Scientist: The target is a bacterial coenzyme Q-binding protein, COQ10 START domain-containing protein: MEFEKEVLFPYPAQPIYELVLDIERYPEFLPWVAGATVLERFDDHLTAELVADLKGFRQAFQTVDRFAPHQIIEIRLLNGPFKFLEAVWTFTPKGEGTMVHFSIAFEFSSRLLSMTAGPLFLKAAQMMVDEFLQRARLTLGPVSHPPS

The starting nanobody, numbered sequentially, is: QVQLVESGGGSVQAGGSLRLSCAASGRTGRLKAMAWFRQAPGKERENVAVIRWKSGSTYYAESVKGRFTISRDNAKNTVYLQMNSLKPEDTAVYYCAAALAITVNYGNEIFYFYWGQGTQVTVSS

Modelled complex:
């Protein structure tokens, strides 16, 4: 399963990048995230555990996230019920705002999970960028055009 | 999942030519760019050439400009590196890499999600 979306955010790249990388706050505003913990943090990468709540079914998985400040976050599976999980966020200045691109591909390791949790996880992924846009509006304030 | 397989490496005399190929297979529909990197012994891996998938625009490191040409065959999901006028300084392991996102900084390896295993190029004096 795969999905990608590109949305113009009316904010500079840095605060948007920081919202996306602030993984431990995901349960505050992503309804499908029941838990999020940074396990280890380094200068250019971190490892995390996320607990997805897919209509009452909880799926824990671990990722390694590699990043370059204000530009990119690459997400790979370390451990979990997936054959693979691959995602990338990029943040590209565009005018006074930022073009945010999100791309994800995944497959659950069992056929049963693929048939049940797969469509729910895909729906969660499809809402991801819009949820972050809403969070940005709430936390970065009333500015409709970010300062340059 | 994308798999990248390089081929075409080998040994040549200075002034010779080689053509490297990189075949991409699997879920290639999200690829935005492909590139060649190289790593000489004792050195950091460096960008050699980039080709953007949609526009076809290219970028070259100064050290290879005018000697190397990156090209693509979209029907085969394959990228080539034509290396002419080879020098001993071009001796390295050459890696194919692929990006899932557009960026202005294609020279930085962090922007490449997938990597091949590499192919050795050796240029003798």
């Amino acid at each position: 399963m795969e999905f990608e979306k590109e949305v113009l955010f009316p904010y500079p790249a840095q605060p948007i990048y920081e919202l996306v990388l602030d993984i431990e706050r995901y349960p505050e505003f992503l309804p499908w995230v029941a838990g999020a913990t940074v396990l280890e943090r380094f200068d250019d990468h971190l490892t995390a555990e996320l607990v997805a709540d897919l209509k009452g079914f909880r799926q824990a998985f671990q990722t390694v996230d590699r990043f370059a400040p204000h530009q990119i976050i690459e997400i790979r599976l370390l451990n979990g019920p997936f054959k693979f999980l691959e995602a990338v966020w990029t943040f590209t200045p565009k005018g006074e705002g930022t073009m945010v691109h999100f791309s994800i591909a995944f497959e659950f390791s069992s056929r049963l999970l693929s048939m049940t949790a797969g469509p729910l996880f895909l729906k969660a992924a499809q809402m991801m960028v819009d949820e972050f846009l809403q969070r940005a509006r709430l936390t970065l304030g009333p500015v409709s055009h970010p300062p340059s | 999942q994308v798999q990248l397989v390089e081929s075409g490496g080998g040994s040549v005399q200075a002034g010779g030519s080689l053509r490297l190929s990189c075949a991409a297979s699997g879920r290639t529909g999200r690829l935005k760019a492909m590139a060649w990197f190289r790593q000489a012994p004792g050195k950091e891996r460096e960008n050699v050439a980039v080709i953007r998938w949609k526009s076809g625009s290219t970028y070259y490191a100064e050290s290879v400009k005018g000697r190397f040409t990156i090209s693509r065959d979209n029907a085969k999901n394959t990228v080539y590196l034509q290396m002419n006028s080879l020098k001993p300084e071009d001796t390295a392991v050459y890696y194919c890499a692929a990006a899932l996102a557009i960026t202005v900084n294609y020279g930085n390896e962090i922007f490449y999600f997938y990597w091949g295993q590499g192919t050795q190029v050796t240029v003798s004096s």

Where do they meet?

Colleague: On the target's beta strands, where charged residues such as Glu2, Glu4, Arg76 and Glu86 lie among hydrophobic ones such as Ile72, Phe84 and Val88. All structures and binding outcomes here are computed, not measured. Each mutant is compared with the baseline, the best design so far.

Scientist: How does Trp53Leu, in the nanobody's CDR2, look for binding?

Colleague: Promising: predicted binding improves, and it becomes the baseline. Neither tryptophan nor leucine keeps hold of the target, so the contacts don't explain the gain.

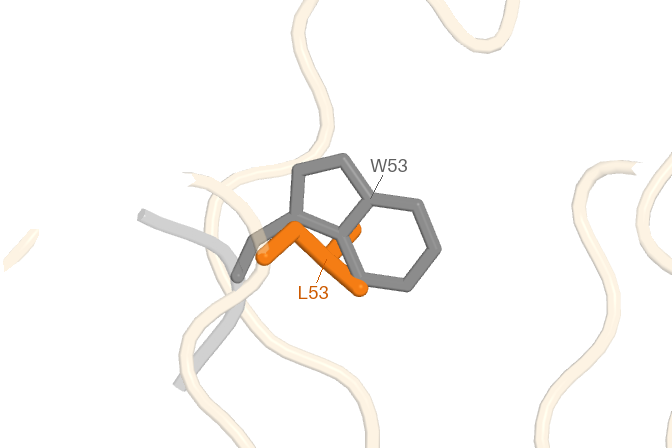
Trp53Leu, with the old side chain gray and the new orange; target residues, blue in these close-ups, are too distant to appear. Only one of the repeated predictions is pictured each time, with dashes for its possible hydrogen bonds; only those that persist from model to model count as bonds in the text.

Scientist: Should Phe113Gln, in CDR3, be considered a downgrade?

Colleague: Yes, a predicted downgrade. Phenylalanine lies against target Glu74, Arg76 and Glu86. Glutamine keeps the backbone hydrogen bond to Arg76 but packs only against Glu74, perhaps lacking the ring's breadth. Elsewhere, binder Asn105 gains a hydrogen bond to target Gln71, while binder Gln1 loses one to target Glu86.

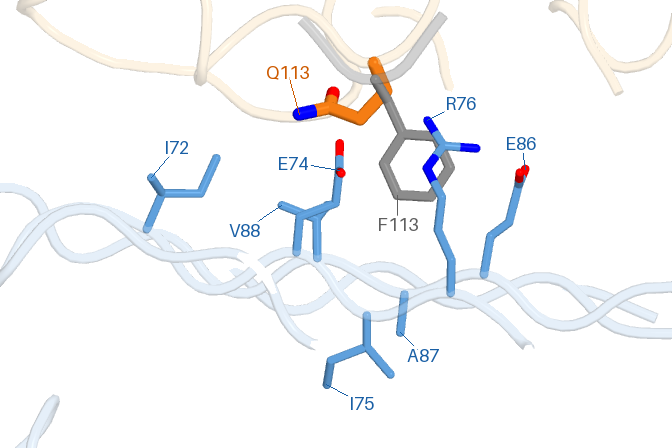
Phe113Gln with target Glu74, Arg76 and Glu86.

Scientist: Does Tyr112Ser, next door, retain, exceed or fall short of the baseline's binding?

Colleague: It falls far short in the predictions. Tyrosine only grazes target Glu74, yet the serine mutant cannot be placed reliably. The ring may support the loop's shape.

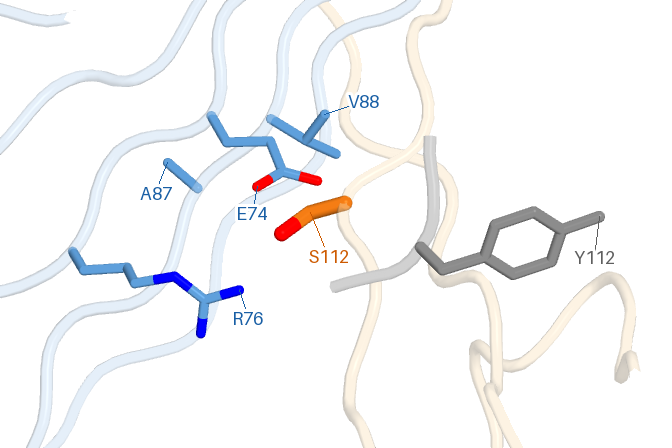
Tyr112Ser overlaid on the earlier pose, with target Glu74 and Arg76.

Scientist: Arg30Tyr, in CDR1: good idea or bad?

Colleague: Bad idea; predicted binding drops sharply. Arginine forms a salt bridge with target Glu86, hydrogen-bonds to Ser103 and rests against Glu2, Ile104 and Ala105. Tyrosine manages a hydrogen bond to Glu86 and packing on Ala105, while binder Ile110 picks up target Gln71. A neutral ring probably cannot replace a positive charge among these glutamates.

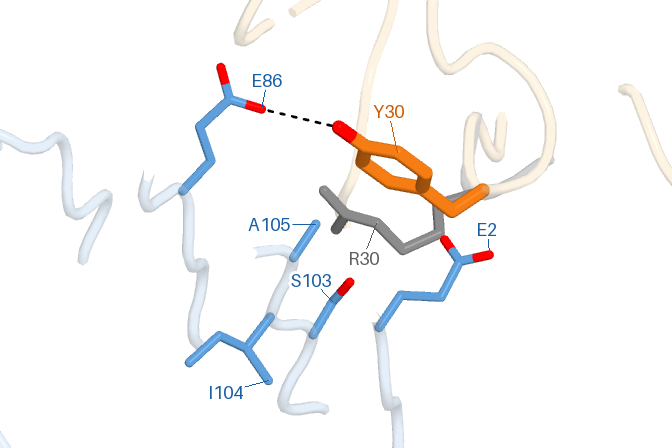
Arg30Tyr with target Glu2, Glu86, Ser103 and Ala105.

Scientist: How does Lys32Tyr, also in CDR1, look?

Colleague: Very poor; modelled binding deteriorates badly. Lysine pairs with target Glu4, whereas tyrosine leaves the binding position uncertain. Losing that salt bridge is a likely cause.

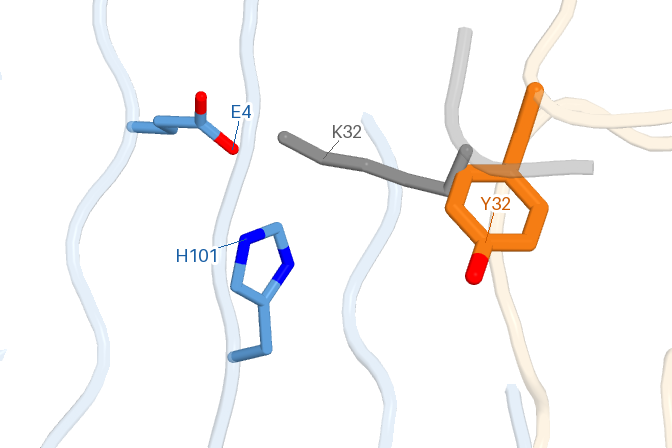
Lys32Tyr with target Glu4 and His101.

Scientist: Is Ala99Gly, in CDR3, a downgrade?

Colleague: No, essentially a lateral move in the predictions, so alanine stays. Neither residue makes lasting contact with the target, and the methyl group seems to matter little.

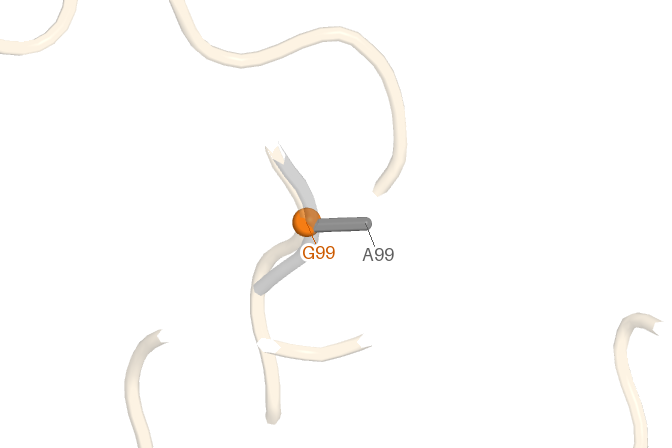
Ala99Gly, with no target residue near enough to draw.

Scientist: Does Asn105Leu, further along CDR3, match, beat or trail the baseline?

Colleague: It is predicted to trail badly. Asparagine just brushes target Gln71, and leucine yields no dependable binding arrangement. So faint a contact explains little; the small polar residue may help the loop turn.

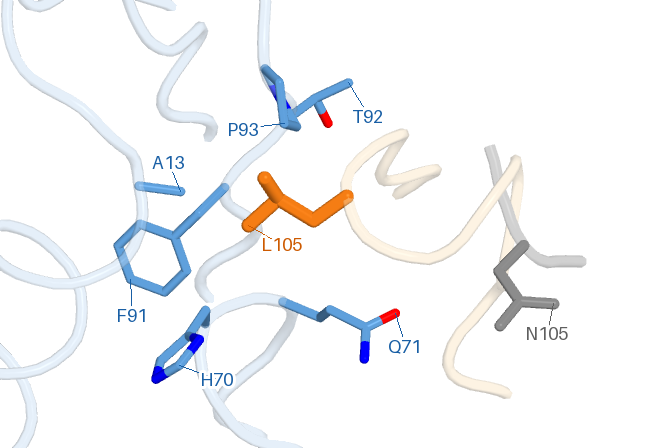
Asn105Leu overlaid on the earlier pose, with target His70, Gln71 and Thr92.

Scientist: Ile110Asn, in CDR3: good or bad for binding?

Colleague: Bad; computed binding plunges. Isoleucine sits against target Ala68 and Ile72, while asparagine only skims Arg66 and Glu74. A polar amide probably suits that hydrophobic patch poorly. Binder Arg27 gains a salt bridge to target Glu107, but binder Ile102 loses its backbone hydrogen bond to target Thr90.

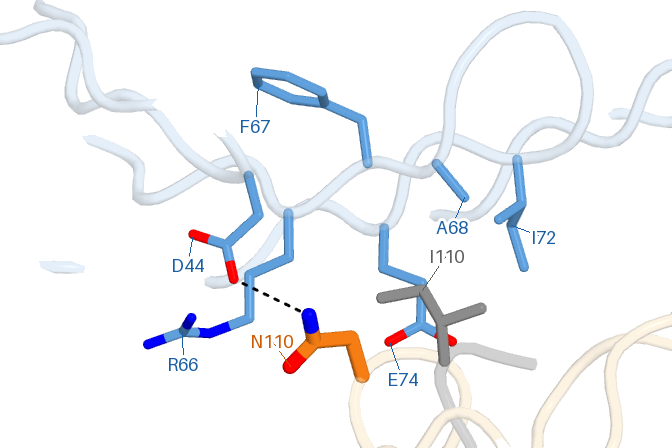
Ile110Asn with target Arg66, Ala68, Ile72 and Glu74.

Scientist: How does Ile110His look?

Colleague: Poor, with much weaker predicted binding. Histidine keeps target Ala68 but not Ile72, and the bond between binder Ile102 and target Thr90 disappears again. Its flat, polar ring may fit badly and disturb the loop.

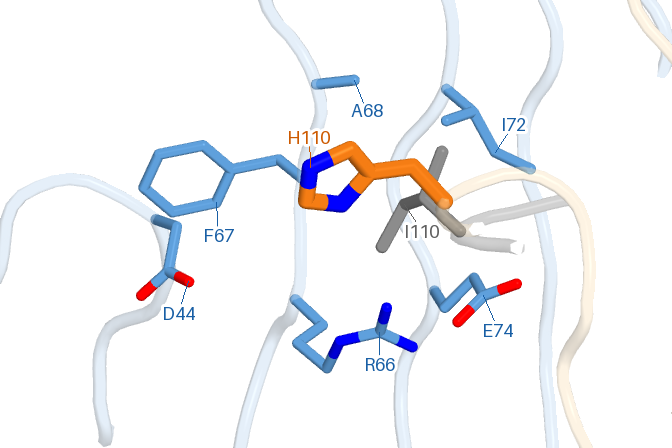
Ile110His with target Ala68 and Ile72.

Scientist: Would Phe113Met count as a downgrade?

Colleague: Yes, binding is expected to weaken. Methionine preserves the packing against target Glu74, Arg76 and Glu86, and the backbone bond to Arg76, so no lost contact explains it. Taken with glutamine, this suggests a rigid aromatic face serves better than a flexible chain.

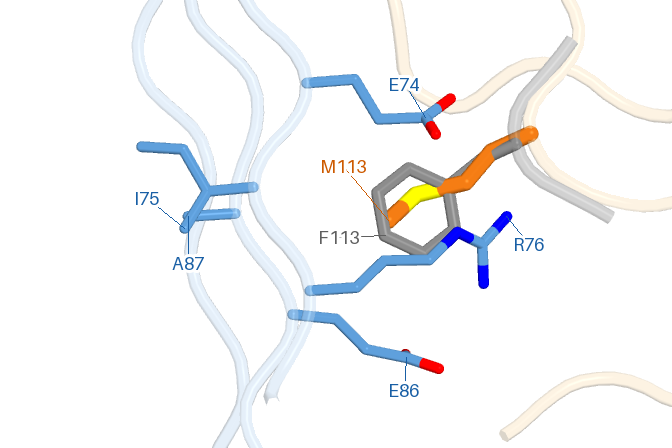
Phe113Met with target Glu74, Arg76 and Glu86.

Scientist: Does Ile110Val retain, exceed or fall short of the baseline's binding?

Colleague: It exceeds it in the predictions, and joins Leu53 in the baseline. Valine keeps target Ala68 and lets go of Ile72, so extra contact isn't the reason. Like isoleucine, it is hydrophobic and branches at the beta carbon, next to the backbone; being smaller, it may settle more easily.

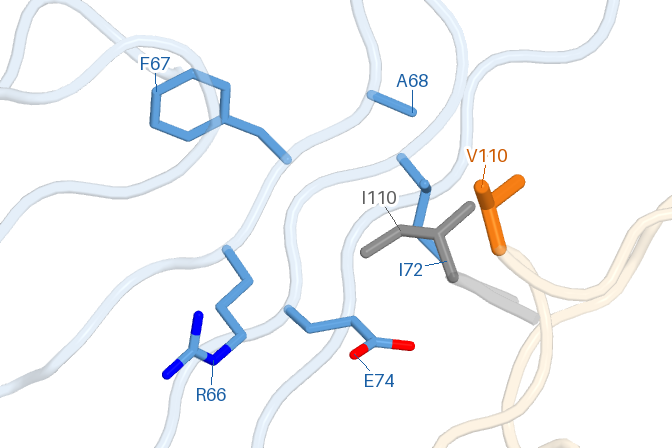
Ile110Val with target Ala68 and Ile72.

Scientist: From there, Val110Phe: good idea or bad?

Colleague: Bad idea; predicted affinity falls steeply. Phenylalanine reaches beyond target Ala68 to Arg66, Phe67 and Ile72. Touching more residues need not mean fitting better, and the ring may crowd the loop.

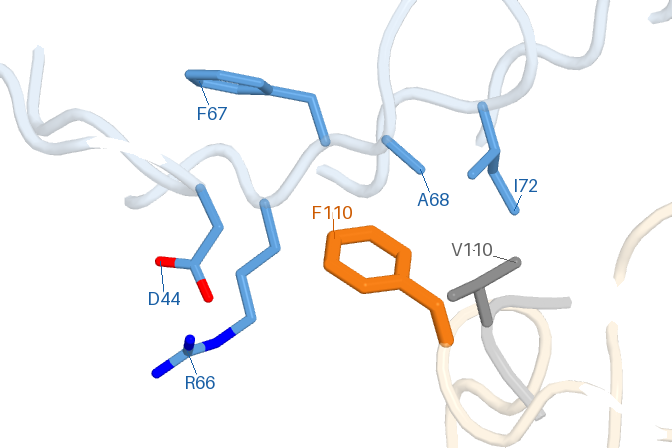
Val110Phe with target Arg66, Phe67, Ala68 and Ile72.

Scientist: How does Val110Leu look?

Colleague: Poor; modelled binding deteriorates greatly. Leucine touches the same target residues as phenylalanine, and binder Ile102 loses contact with target His101. Since leucine is isoleucine's isomer, size alone cannot explain this. Beta branching seems important, as every residue tried here without it fares badly.

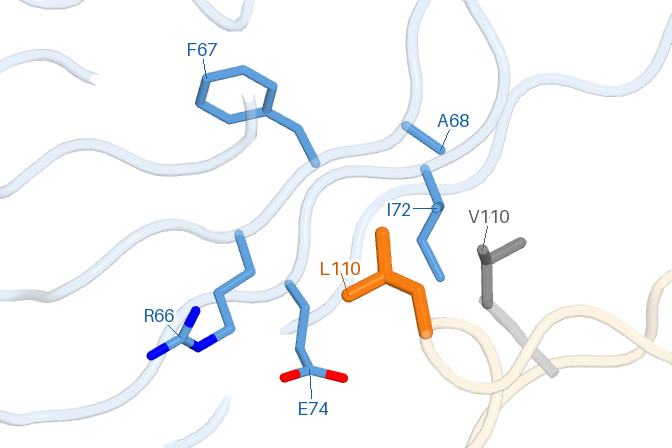
Val110Leu with target Arg66, Phe67, Ala68 and Ile72.

Scientist: Should Ile102Glu, in CDR3, be considered a downgrade?

Colleague: Yes, a large predicted downgrade. Isoleucine leans on target His101, whereas glutamate scarcely reaches Thr90. The mutation removes hydrophobic packing and brings a negative charge near target Glu6, which may repel it.

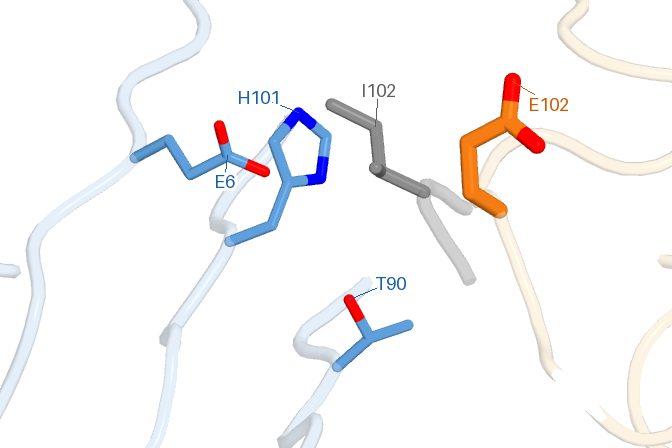
Ile102Glu with target Glu6, Thr90 and His101.

Scientist: Does Arg30Asn, back in CDR1, match, beat or trail the baseline?

Colleague: It trails far behind in predicted binding, with no trustworthy placement on the target. Asparagine is short and neutral, so it cannot reproduce arginine's salt bridge to target Glu86 and probably cannot span Glu2 and Ser103. As with tyrosine, hydrogen-bonding ability alone seems insufficient.

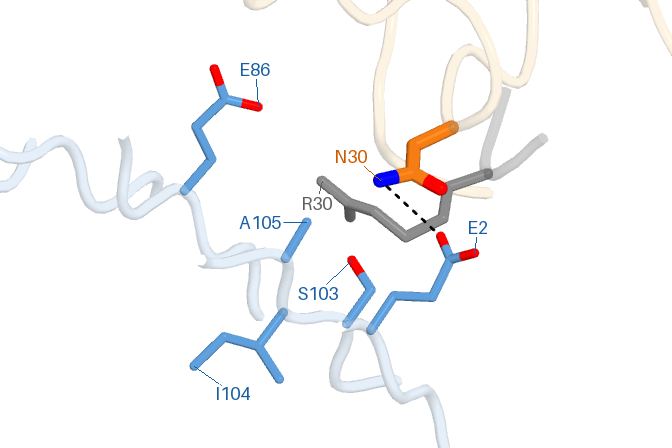
Arg30Asn with target Glu2, Glu86 and Ser103.

Scientist: Leu100Ile, in CDR3: good or bad for binding?

Colleague: Good; predicted affinity rises, and the mutation is kept. Leucine only grazes target Val88 and His101, while isoleucine packs against Val88, plausibly a snugger hydrophobic fit. Binder Ile102 also gains contact with target Glu6, though binder Ala101 leaves target Thr90.

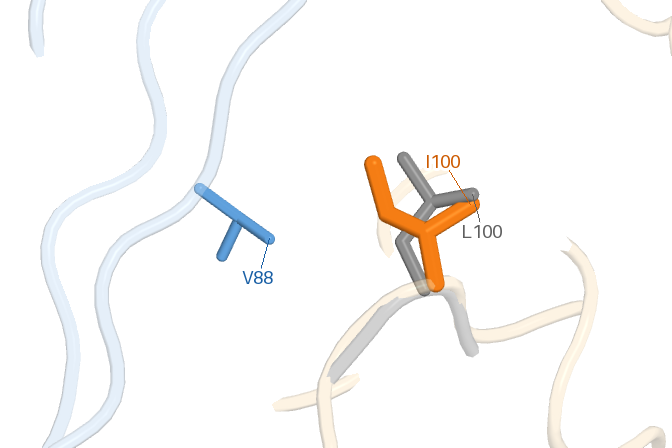
Leu100Ile with target Val88.

Scientist: Which design is best overall?

Colleague: The one combining Trp53Leu, Ile110Val and Leu100Ile. It is predicted to bind far better than the start, with a confidently modelled interface: QVQLVESGGGSVQAGGSLRLSCAASGRTGRLKAMAWFRQAPGKERENVAVIRLKSGSTYYAESVKGRFTISRDNAKNTVYLQMNSLKPEDTAVYYCAAAIAITVNYGNEVFYFYWGQGTQVTVSS

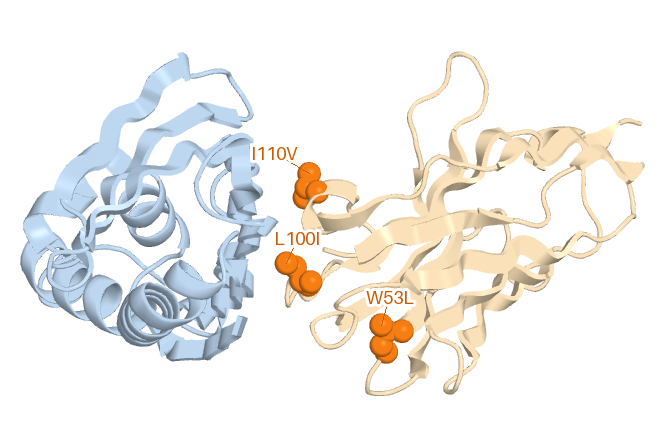
The final complex, target pale blue and binder pale orange, with mutated side chains as orange spheres.

Scientist: So what does this target want from a binder?

Colleague: The predictions favor positive charges in CDR1: Arg30 for target Glu86, Lys32 for target Glu4 and, though never varied, Arg27 for target Glu2.

In CDR3 they favor beta-branched hydrophobic residues: Ile100 against target Val88, Ile102 against target His101 and Glu6, and Val110 against target Ala68 and, in the final model, Ile72 again. They prefer aromatic Phe113 across target Glu74, Arg76 and Glu86. Binder Phe111 and Tyr114 also sit in the interface, but their alternatives are untested.

Tyr112 and Asn105 in the binder are worth keeping despite their faint contacts, and leucine is preferred to tryptophan at its position 53. The changes to avoid are neutral replacements at binder positions 30 and 32, a negative charge at 102, flexible chains at 113, and polar, aromatic or leucine side chains at 110, even when they touch more of the target.